A helical minibinder against a phage protein from Gammaproteobacteria

Target sequence: MTEFWVIDTKVKVSPESSYEQDGSEWYYGRSVVPARSVEEAIQLLSRSLKAKHVYIENILAVINYDHQNWNSVDDEQYKTTESYEKSKEKNDVVTAVLASGLYLEAE

Starting binder sequence: SRIRERIKEFFRELREKFNLNNPSLQKVIEEFEEVVEEEEEEEDVDEDLEFLQRLLRAAKEAGNRELMKEIANEIIRVMEESQ

Modelled complex:
């Protein structure tokens, strides 16, 4: 049975990556991962990000997605339900736009 | 081995931070420690990762999200160190 895992990460982005970069040392992302287990989800996420030249420094949260209990404030900020729907449709890891650490710290 | 010493240190930190009275969690940790004690110097990263994955699954079954996060991070660090 496939589950969906919401995983928040602090990452380094290599210069080879197609993700937008502003010179920050760190970037922050949210991914939705379809997997049979949480341990499989971690492996799949790591491989998916590495293929995009994105390397996990720290996992900040690992949450089993529950559509009935996912809050609306989160969806305005992170659009997690949208990512879930894309992940379900593609049966693949969906990673949102990476937020720059420089931008977050400037506030 | 360096990876196994790291995992032993990780288990010590987990015991200090979390209540690991759950039998499934203790079983995984004890089996790993027994394997390390019996296997002399040879490191087997796939085997070590398998123990951490079993531990992650046990933490999920226990419903302990903070423990899951810590174990997931250790898995990532071991995967990176083995490359």
């Amino acid at each position: 049975m496939t589950e969906f895992w919401v995983i928040d990460t602090k990452v380094k982005v290599s210069p080879e990556s197609s993700y937008e970069q502003d010179g920050s040392e760190w970037y922050y992302g949210r991914s939705v991962v379809p997997a049979r287990s949480v341990e499989e989800a971690i492996q799949l996420l790591s491989r998916s990000l590495k293929a995009k030249h994105v390397y996990i420094e720290n996992i900040l949260a690992v949450i089993n997605y529950d559509h009935q209990n996912w809050n609306s404030v989160d969806d305005e900020q992170y659009k997690t339900t949208e990512s879930y729907e894309k992940s379900k449709e593609k049966n693949d890891v969906v990673t949102a736009v990476l937020a720059s650490g420089l931008y977050l710290e400037a506030e | 081995s360096r990876i196994r010493e790291r995992i032993k240190e990780f288990f010590r930190e987990l015991r200090e931070k979390f209540n690991l009275n759950n039998p499934s969690l203790q079983k995984v940790i004890e089996e790993f420690e027994e394997v390390v004690e019996e296997e002399e110097e040879e490191e087997d990263v796939d085997e070590d990762l398998e123990f951490l994955q079993r531990l992650l699954r046990a933490a999920k079954e226990a419903g302990n999200r903070e423990l899951m996060k810590e174990i997931a991070n250790e898995i990532i660090r071991v995967m990176e160190e083995s490359q």

The site on the target comprised a helical face (Val38, Glu39, Ile42, Gln43, Ser46 and Lys50), neighbouring strands (Trp5 and Ile56 through Ile63) and a loop (His67 and Gln68). The 83-residue binder met it with helices 3 and 4. All structures and outcomes here were predicted by a structural model and, though plausible, were not verified by measurement. Each mutant carried two substitutions in the binder and was compared with the parent sequence, the best design up to that point.

1. The first mutant combined p.Leu56Phe in helix 3 with p.Met68Tyr in helix 4. Leu56 had rested against target Val38 and Glu39, and Met68 against target Trp5. It ranked far lower, and the starting design remained the parent sequence. The model could not place the mutant reliably, perhaps because one or both rigid rings fitted poorly where more adaptable aliphatic chains had been.

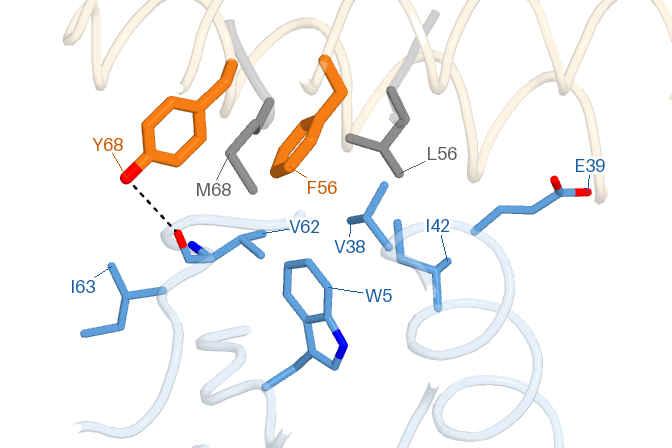
p.Leu56Phe and p.Met68Tyr with target Trp5, Val38 and Glu39; close-ups show old side chains in gray, new ones in orange and target residues in blue. Dashes in these pictures mark polar contacts in a single prediction; some don't hold up in repeat predictions, and the text doesn't count them.

2. With p.Glu40Gly and p.Lys69Val, the binder exchanged a loop residue lacking stable target contact and a helix 4 lysine that lay against target Ile59 and Leu60. The result was a predicted gain, and this became the parent sequence. Val69 touched target Leu60 and Ala61, although binder Asn73 lost its hydrogen bond to target Asn58. A compact nonpolar side chain plausibly suited this greasy strand better than lysine, but Gly40, still out of contact, may have contributed indirectly.

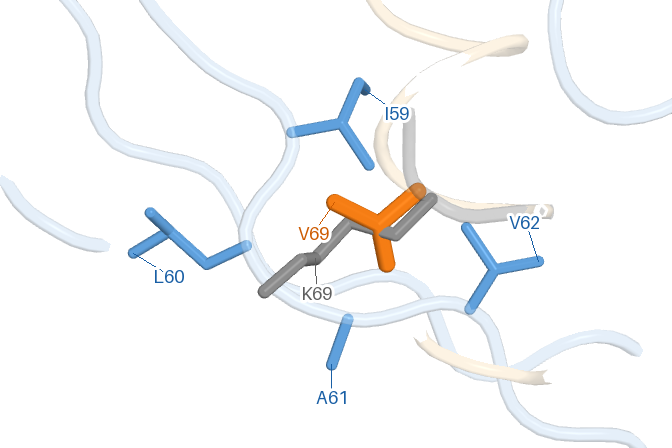
p.Lys69Val with target Ile59, Leu60 and Ala61.

3. Next came p.Lys60Val and p.Arg65His. Lys60, in helix 3, had formed a salt bridge with target Glu3 and leaned on target Trp5 and Val38; Arg65, in helix 4, had grazed target Val62 and Ile63. A large predicted loss followed. Val60 kept the nonpolar contacts without the salt bridge, His65 only brushed target Val62, and binder Met68 left target Trp5. Valine's branching, unfavourable in helices, may have hurt, but the substitutions could not be separated.

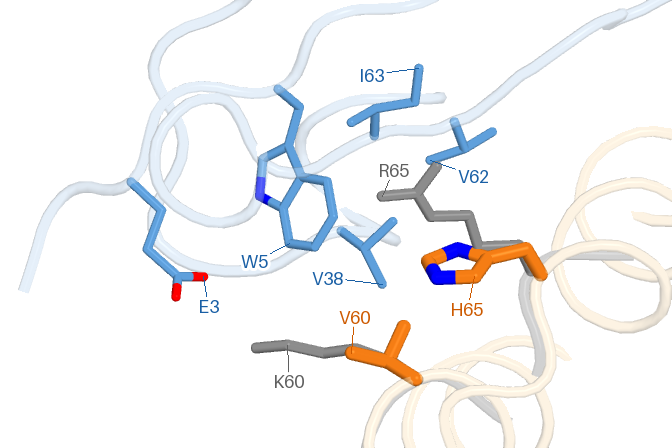
p.Lys60Val and p.Arg65His with target Glu3, Trp5, Val38, Val62 and Ile63.

4. The substitutions p.Val28Ile and p.Gln53Met altered a helix 2 residue without steady target contact and a helix 3 residue touching target Glu39. The ranking was essentially unchanged, so the parent sequence stayed. Ile28 remained out of contact, while Met53 reached both Glu39 and Gln43 on the target. Nonpolar surface probably had little to offer these polar neighbours.

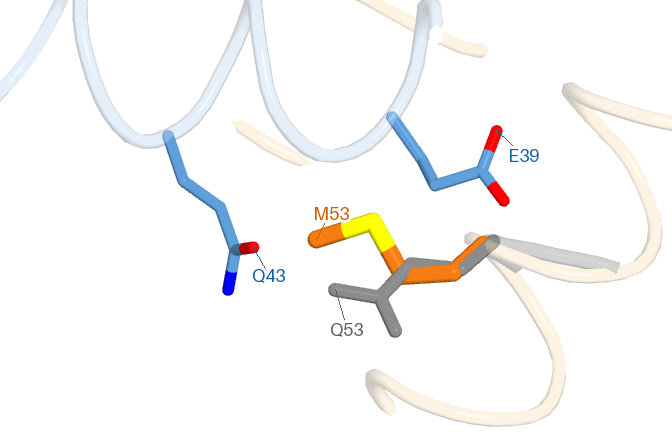
p.Gln53Met with target Glu39 and Gln43.

5. In the mutant carrying p.Arg6Met and p.Lys60Asn, the first change fell in helix 1, off the interface, and the second replaced the lysine touching target Glu3, Trp5 and Val38. It ranked higher, and both substitutions passed into the parent sequence. Met6 made no lasting contact, and Asn60 stayed against target Trp5 and Val38. The Glu3 salt bridge was therefore dispensable here. A short, neutral amide may have fitted more comfortably, though the contacts did not explain the gain or exclude a role for Met6.

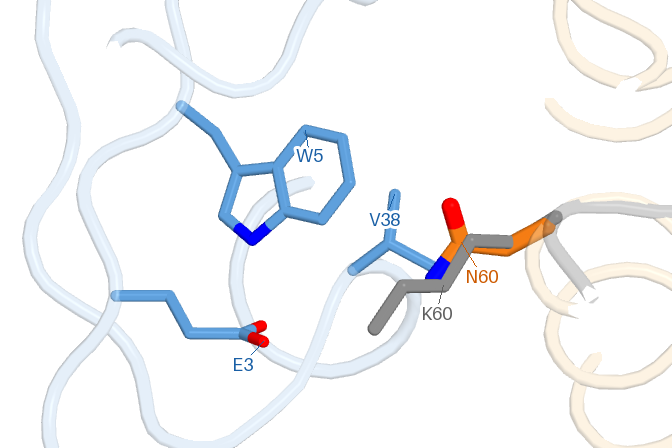
p.Lys60Asn with target Glu3, Trp5 and Val38.

6. This mutant paired p.Arg57His with p.Glu80Asn. Arg57, in helix 3, had lain against target Glu39 and formed a salt bridge with it, whereas Glu80, in helix 4, had only skimmed target Ile56. There was no clear predicted gain or loss. His57 kept the contact and hydrogen-bonded to Glu39, apparently an adequate replacement for the charge pair. Asn80 remained marginal, and binder Met68 also reached target Val38.

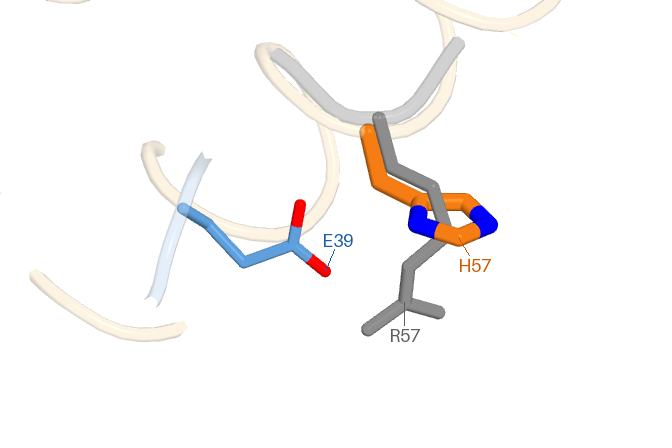
p.Arg57His with target Glu39.

7. The substitution p.Arg57His appeared again, now with p.Gln53Leu. In the parent sequence both positions touched target Glu39, and Gln53 also hydrogen-bonded to target Gln43. The mutant ranked level with it. His57 again hydrogen-bonded to Glu39, and Leu53 lay against Glu39 and Gln43. Binder Met68 shifted from target Trp5 to Val38, while binder Met79 met target Gln43 and Ser46. Position 53 thus seemed able to do without its hydrogen bond.

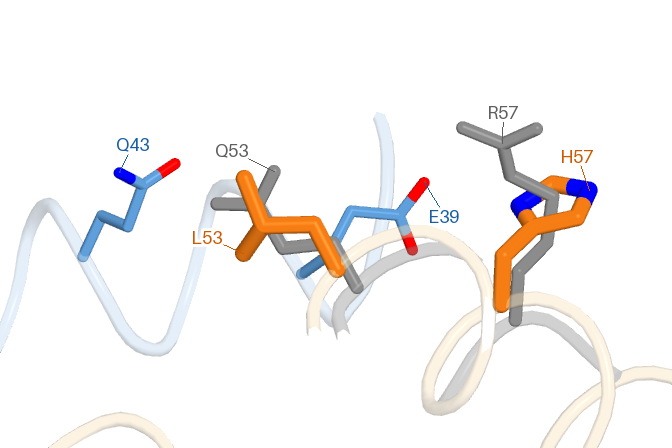
p.Gln53Leu and p.Arg57His with target Glu39 and Gln43.

8. Two helix 3 substitutions, p.Leu56Pro and p.Asn60Asp, replaced the leucine against target Val38 and Glu39 and the asparagine against target Trp5 and Val38. The mutant ranked lower. Pro56 kept only Val38, while Asp60 touched Trp5 and hydrogen-bonded to target His67. Binder Arg57 swapped its salt bridge from target Glu39 to Glu3, and binder Met68 moved from target Trp5 to Val38. The binder had apparently shifted, possibly because proline distorted the helix, and its new contacts did not compensate.

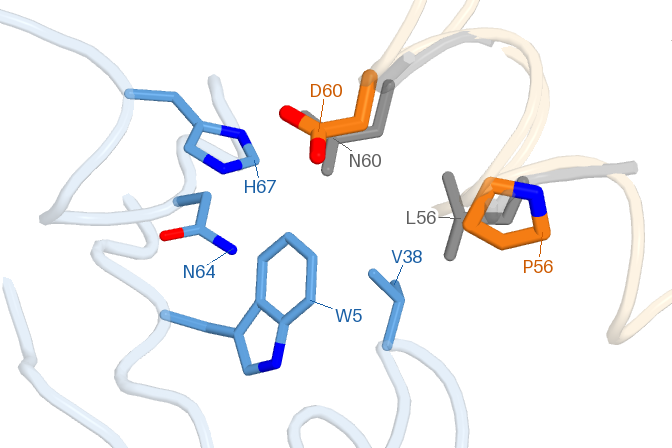
p.Leu56Pro and p.Asn60Asp with target Trp5, Val38 and His67, the old binder laid onto the new pose.

9. The pair p.Leu56Lys and p.Met68Arg put positive charges in place of side chains touching target Val38 and Glu39, and target Trp5, respectively. The predicted loss was large, and no dependable binding arrangement emerged. Despite the nearby acidic Glu39, the cost of burying charge against valine and tryptophan probably dominated.

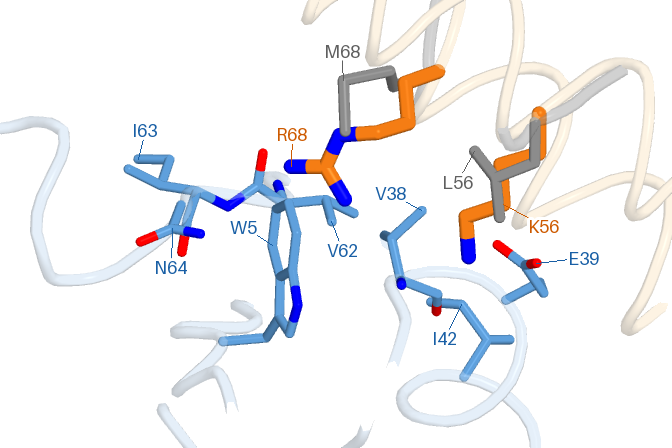
p.Leu56Lys and p.Met68Arg with target Trp5, Val38 and Glu39, the mutant laid onto the parent sequence's pose.

10. With p.Arg57Glu and p.Ala72Ile, the mutant changed the salt-bridge partner of target Glu39 and a helix 4 alanine nestled against target Ile42 and Ile59. It fell far below the parent sequence, and its position on the target was uncertain. Either change could have been responsible: Glu57 would face a like charge, and Ile72 would need much more room than a methyl group.

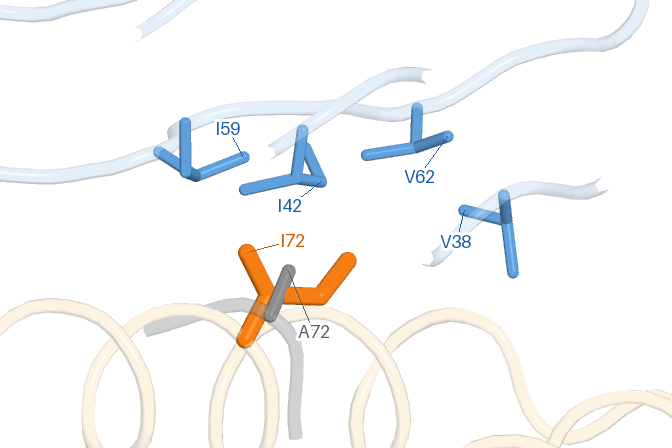
p.Ala72Ile with target Val38, Ile42, Ile59 and Val62.

11. The substitutions p.Leu56Met and p.Asn60Ser revisited the two helix 3 residues flanking target Val38, which also touched target Glu39 and Trp5, respectively. This mutant ranked much lower. Met56 retained only Val38, and Ser60 scarcely reached Trp5 or Val38. Binder Met79 gained target Gln43, but binder Arg57, Met68 and Ile76 lost close contact with target Glu39, Trp5 and Ile56, respectively. Even modest changes in shape seemed to loosen the wider interface.

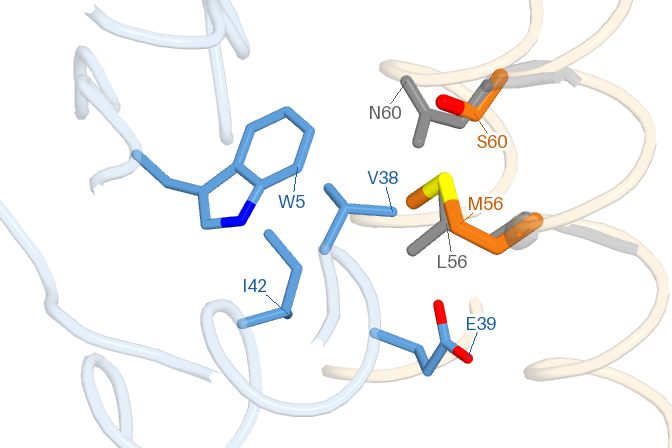
p.Leu56Met and p.Asn60Ser with target Trp5, Val38 and Glu39.

12. In p.Arg57Lys and p.Ile76Leu, each residue gave way to a close chemical relative. Arg57 had paired with target Glu39, and Ile76, in helix 4, had covered target Ile42, Ile56 and Ile59. The outcome was a large predicted loss. Leu76 kept all three neighbours, but Lys57 held no stable contact, and binder Gln83 lost its hydrogen bond to target Lys50. Positive charge alone did not secure Glu39, suggesting that hydrogen-bond geometry mattered, although leucine's different shape may also have cost something.

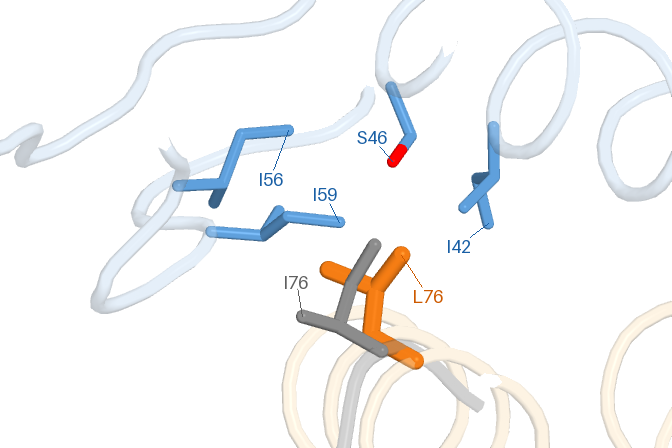
p.Ile76Leu with target Ile42, Ile56 and Ile59.

13. Both p.Arg65Ser and p.Met79Glu lay in helix 4. By now Arg65 touched target Ile63 and hydrogen-bonded to target Gln68 and the backbone of target His67, while Met79 just brushed target Ser46. The ranking held about steady. Ser65 made no persistent contact, and Glu79 only grazed target Gln43 and Ser46. The arginine's bonds probably added little, as often happens at an interface edge where water can replace them.

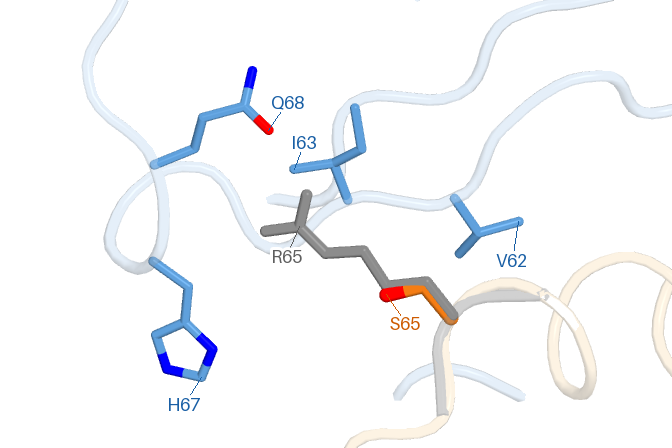
p.Arg65Ser with target Ile63, His67 and Gln68.

14. The substitutions p.Leu56Trp and p.Ala72Phe placed aromatic rings at positions that had touched target Val38 and Glu39, and target Ile42 and Ile59, respectively. The mutant ranked far lower, with no trustworthy model of the complex. As in mutants 1 and 10, extra bulk at these positions probably kept the helices from settling onto the target.

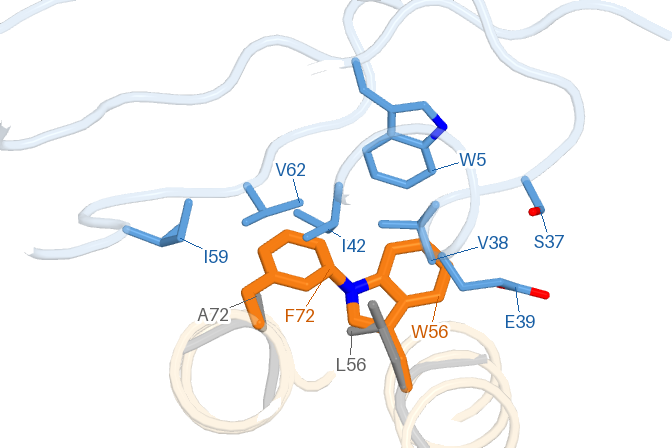
p.Leu56Trp and p.Ala72Phe with target Val38, Glu39, Ile42 and Ile59, the mutant laid onto the parent sequence's pose.

15. This mutant combined p.Leu49Val, at a helix 3 position without regular target contact, and p.Glu80Arg, at one that skimmed target Ile56. It ranked alongside the parent sequence and was not carried forward. Val49 brushed target Gln43, Arg80 hydrogen-bonded to the backbone of target Ile56, and binder Met79 met target Gln43. Binder Gln83 lost its bond to target Lys50, so small changes at the rim may have cancelled out.

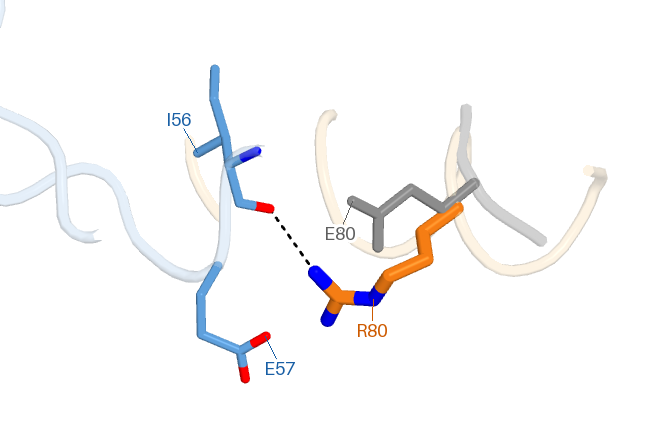
p.Glu80Arg with target Ile56 and Glu57.

16. The adjacent substitutions p.Ala72Pro and p.Asn73Gln replaced the alanine against target Ile42 and Ile59 and an asparagine that touched Ile59 and hydrogen-bonded to its backbone. A large predicted loss resulted, and the model found no convincing placement. Proline likely disrupted helix 4, while the longer glutamine may have been unable to reproduce the backbone bond.

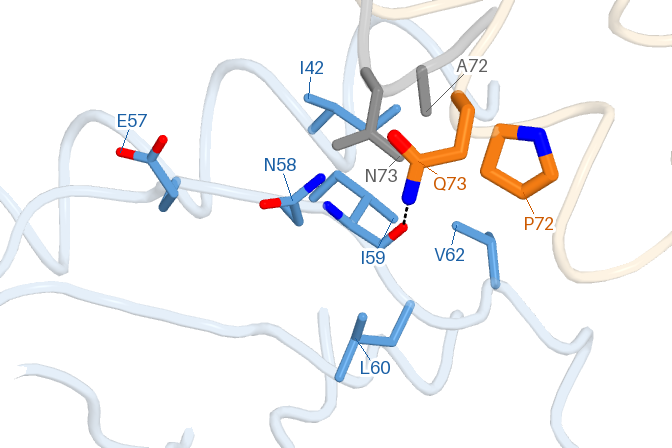
p.Ala72Pro and p.Asn73Gln with target Ile42, Asn58 and Ile59.

17. With p.Arg57Phe and p.Asn60Met, nonpolar side chains replaced the partner of target Glu39 and the amide beside target Trp5 and Val38. The mutant ranked well below the parent sequence and could not be docked with confidence. Unlike histidine, phenylalanine could offer Glu39 no hydrogen bond, a likely contributor; the effect of Met60 remained unresolved.

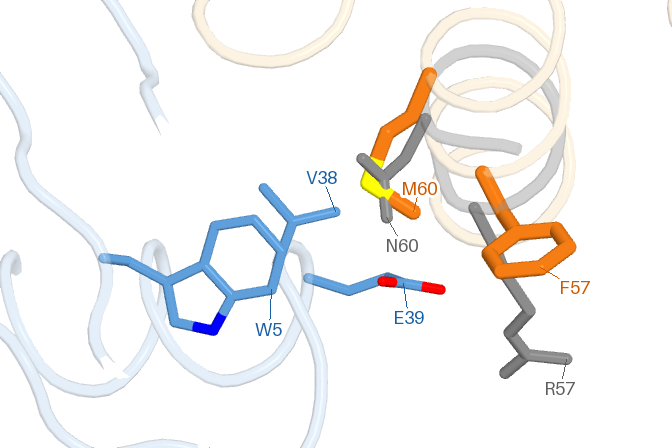
p.Arg57Phe and p.Asn60Met with target Trp5, Val38 and Glu39.

18. The pair p.Gln53Glu and p.Arg57Trp changed two residues touching target Glu39, one hydrogen-bonded to target Gln43 and the other forming the salt bridge. The predicted loss was again large. Glu53 stayed against Glu39 without the Gln43 bond, Trp57 lay against target Ser37 instead, and binder Met68 left target Trp5. Giving Glu39 an acidic neighbour while removing its partner was probably unfavourable.

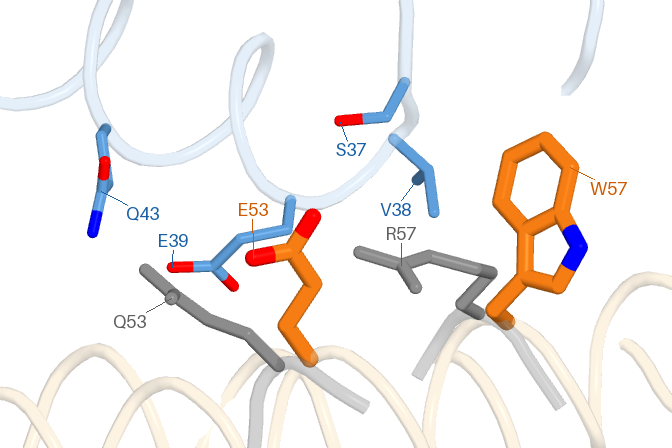
p.Gln53Glu and p.Arg57Trp with target Ser37, Glu39 and Gln43.

The best design overall was mutant 5, carrying p.Arg6Met, p.Glu40Gly, p.Lys60Asn and p.Lys69Val. It ranked higher than the starting design, and its interface was predicted with confidence.

Final binder sequence: SRIREMIKEFFRELREKFNLNNPSLQKVIEEFEEVVEEEGEEEDVDEDLEFLQRLLRAANEAGNRELMVEIANEIIRVMEESQ

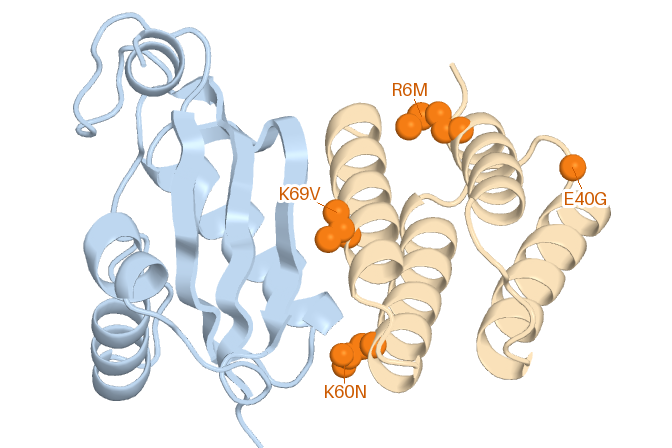
The whole final complex, with the target pale blue, the binder pale orange and the side chains that differ from the start as orange spheres.

Because substitutions came in pairs, the lessons for single positions were inferences. The predictions favoured a closely fitted nonpolar centre: binder Leu56 against target Val38, Met68 by target Trp5, a small Ala72 against target Ile42 and Ile59, and Ile76 over target Ile42, Ile56 and Ile59. Both improvements placed shorter, uncharged residues where lysines had been, with binder Val69 on target Leu60 and Ala61, and binder Asn60 beside target Trp5 and Val38. Shortness alone did not suffice, since mutants with valine, serine or aspartate at binder position 60 ranked lower.

Among polar contacts, the predictions favoured a well-placed donor to target Glu39, either arginine or histidine at binder position 57, and retained binder Asn73 on the backbone of target Ile59. Binder positions 53, 65, 79 and 80 tolerated some changes without benefit. What the predictions argued against was added bulk at binder positions 56, 68 and 72, charge in the nonpolar centre, proline in the contacting helices, and acidic residues facing target Glu39.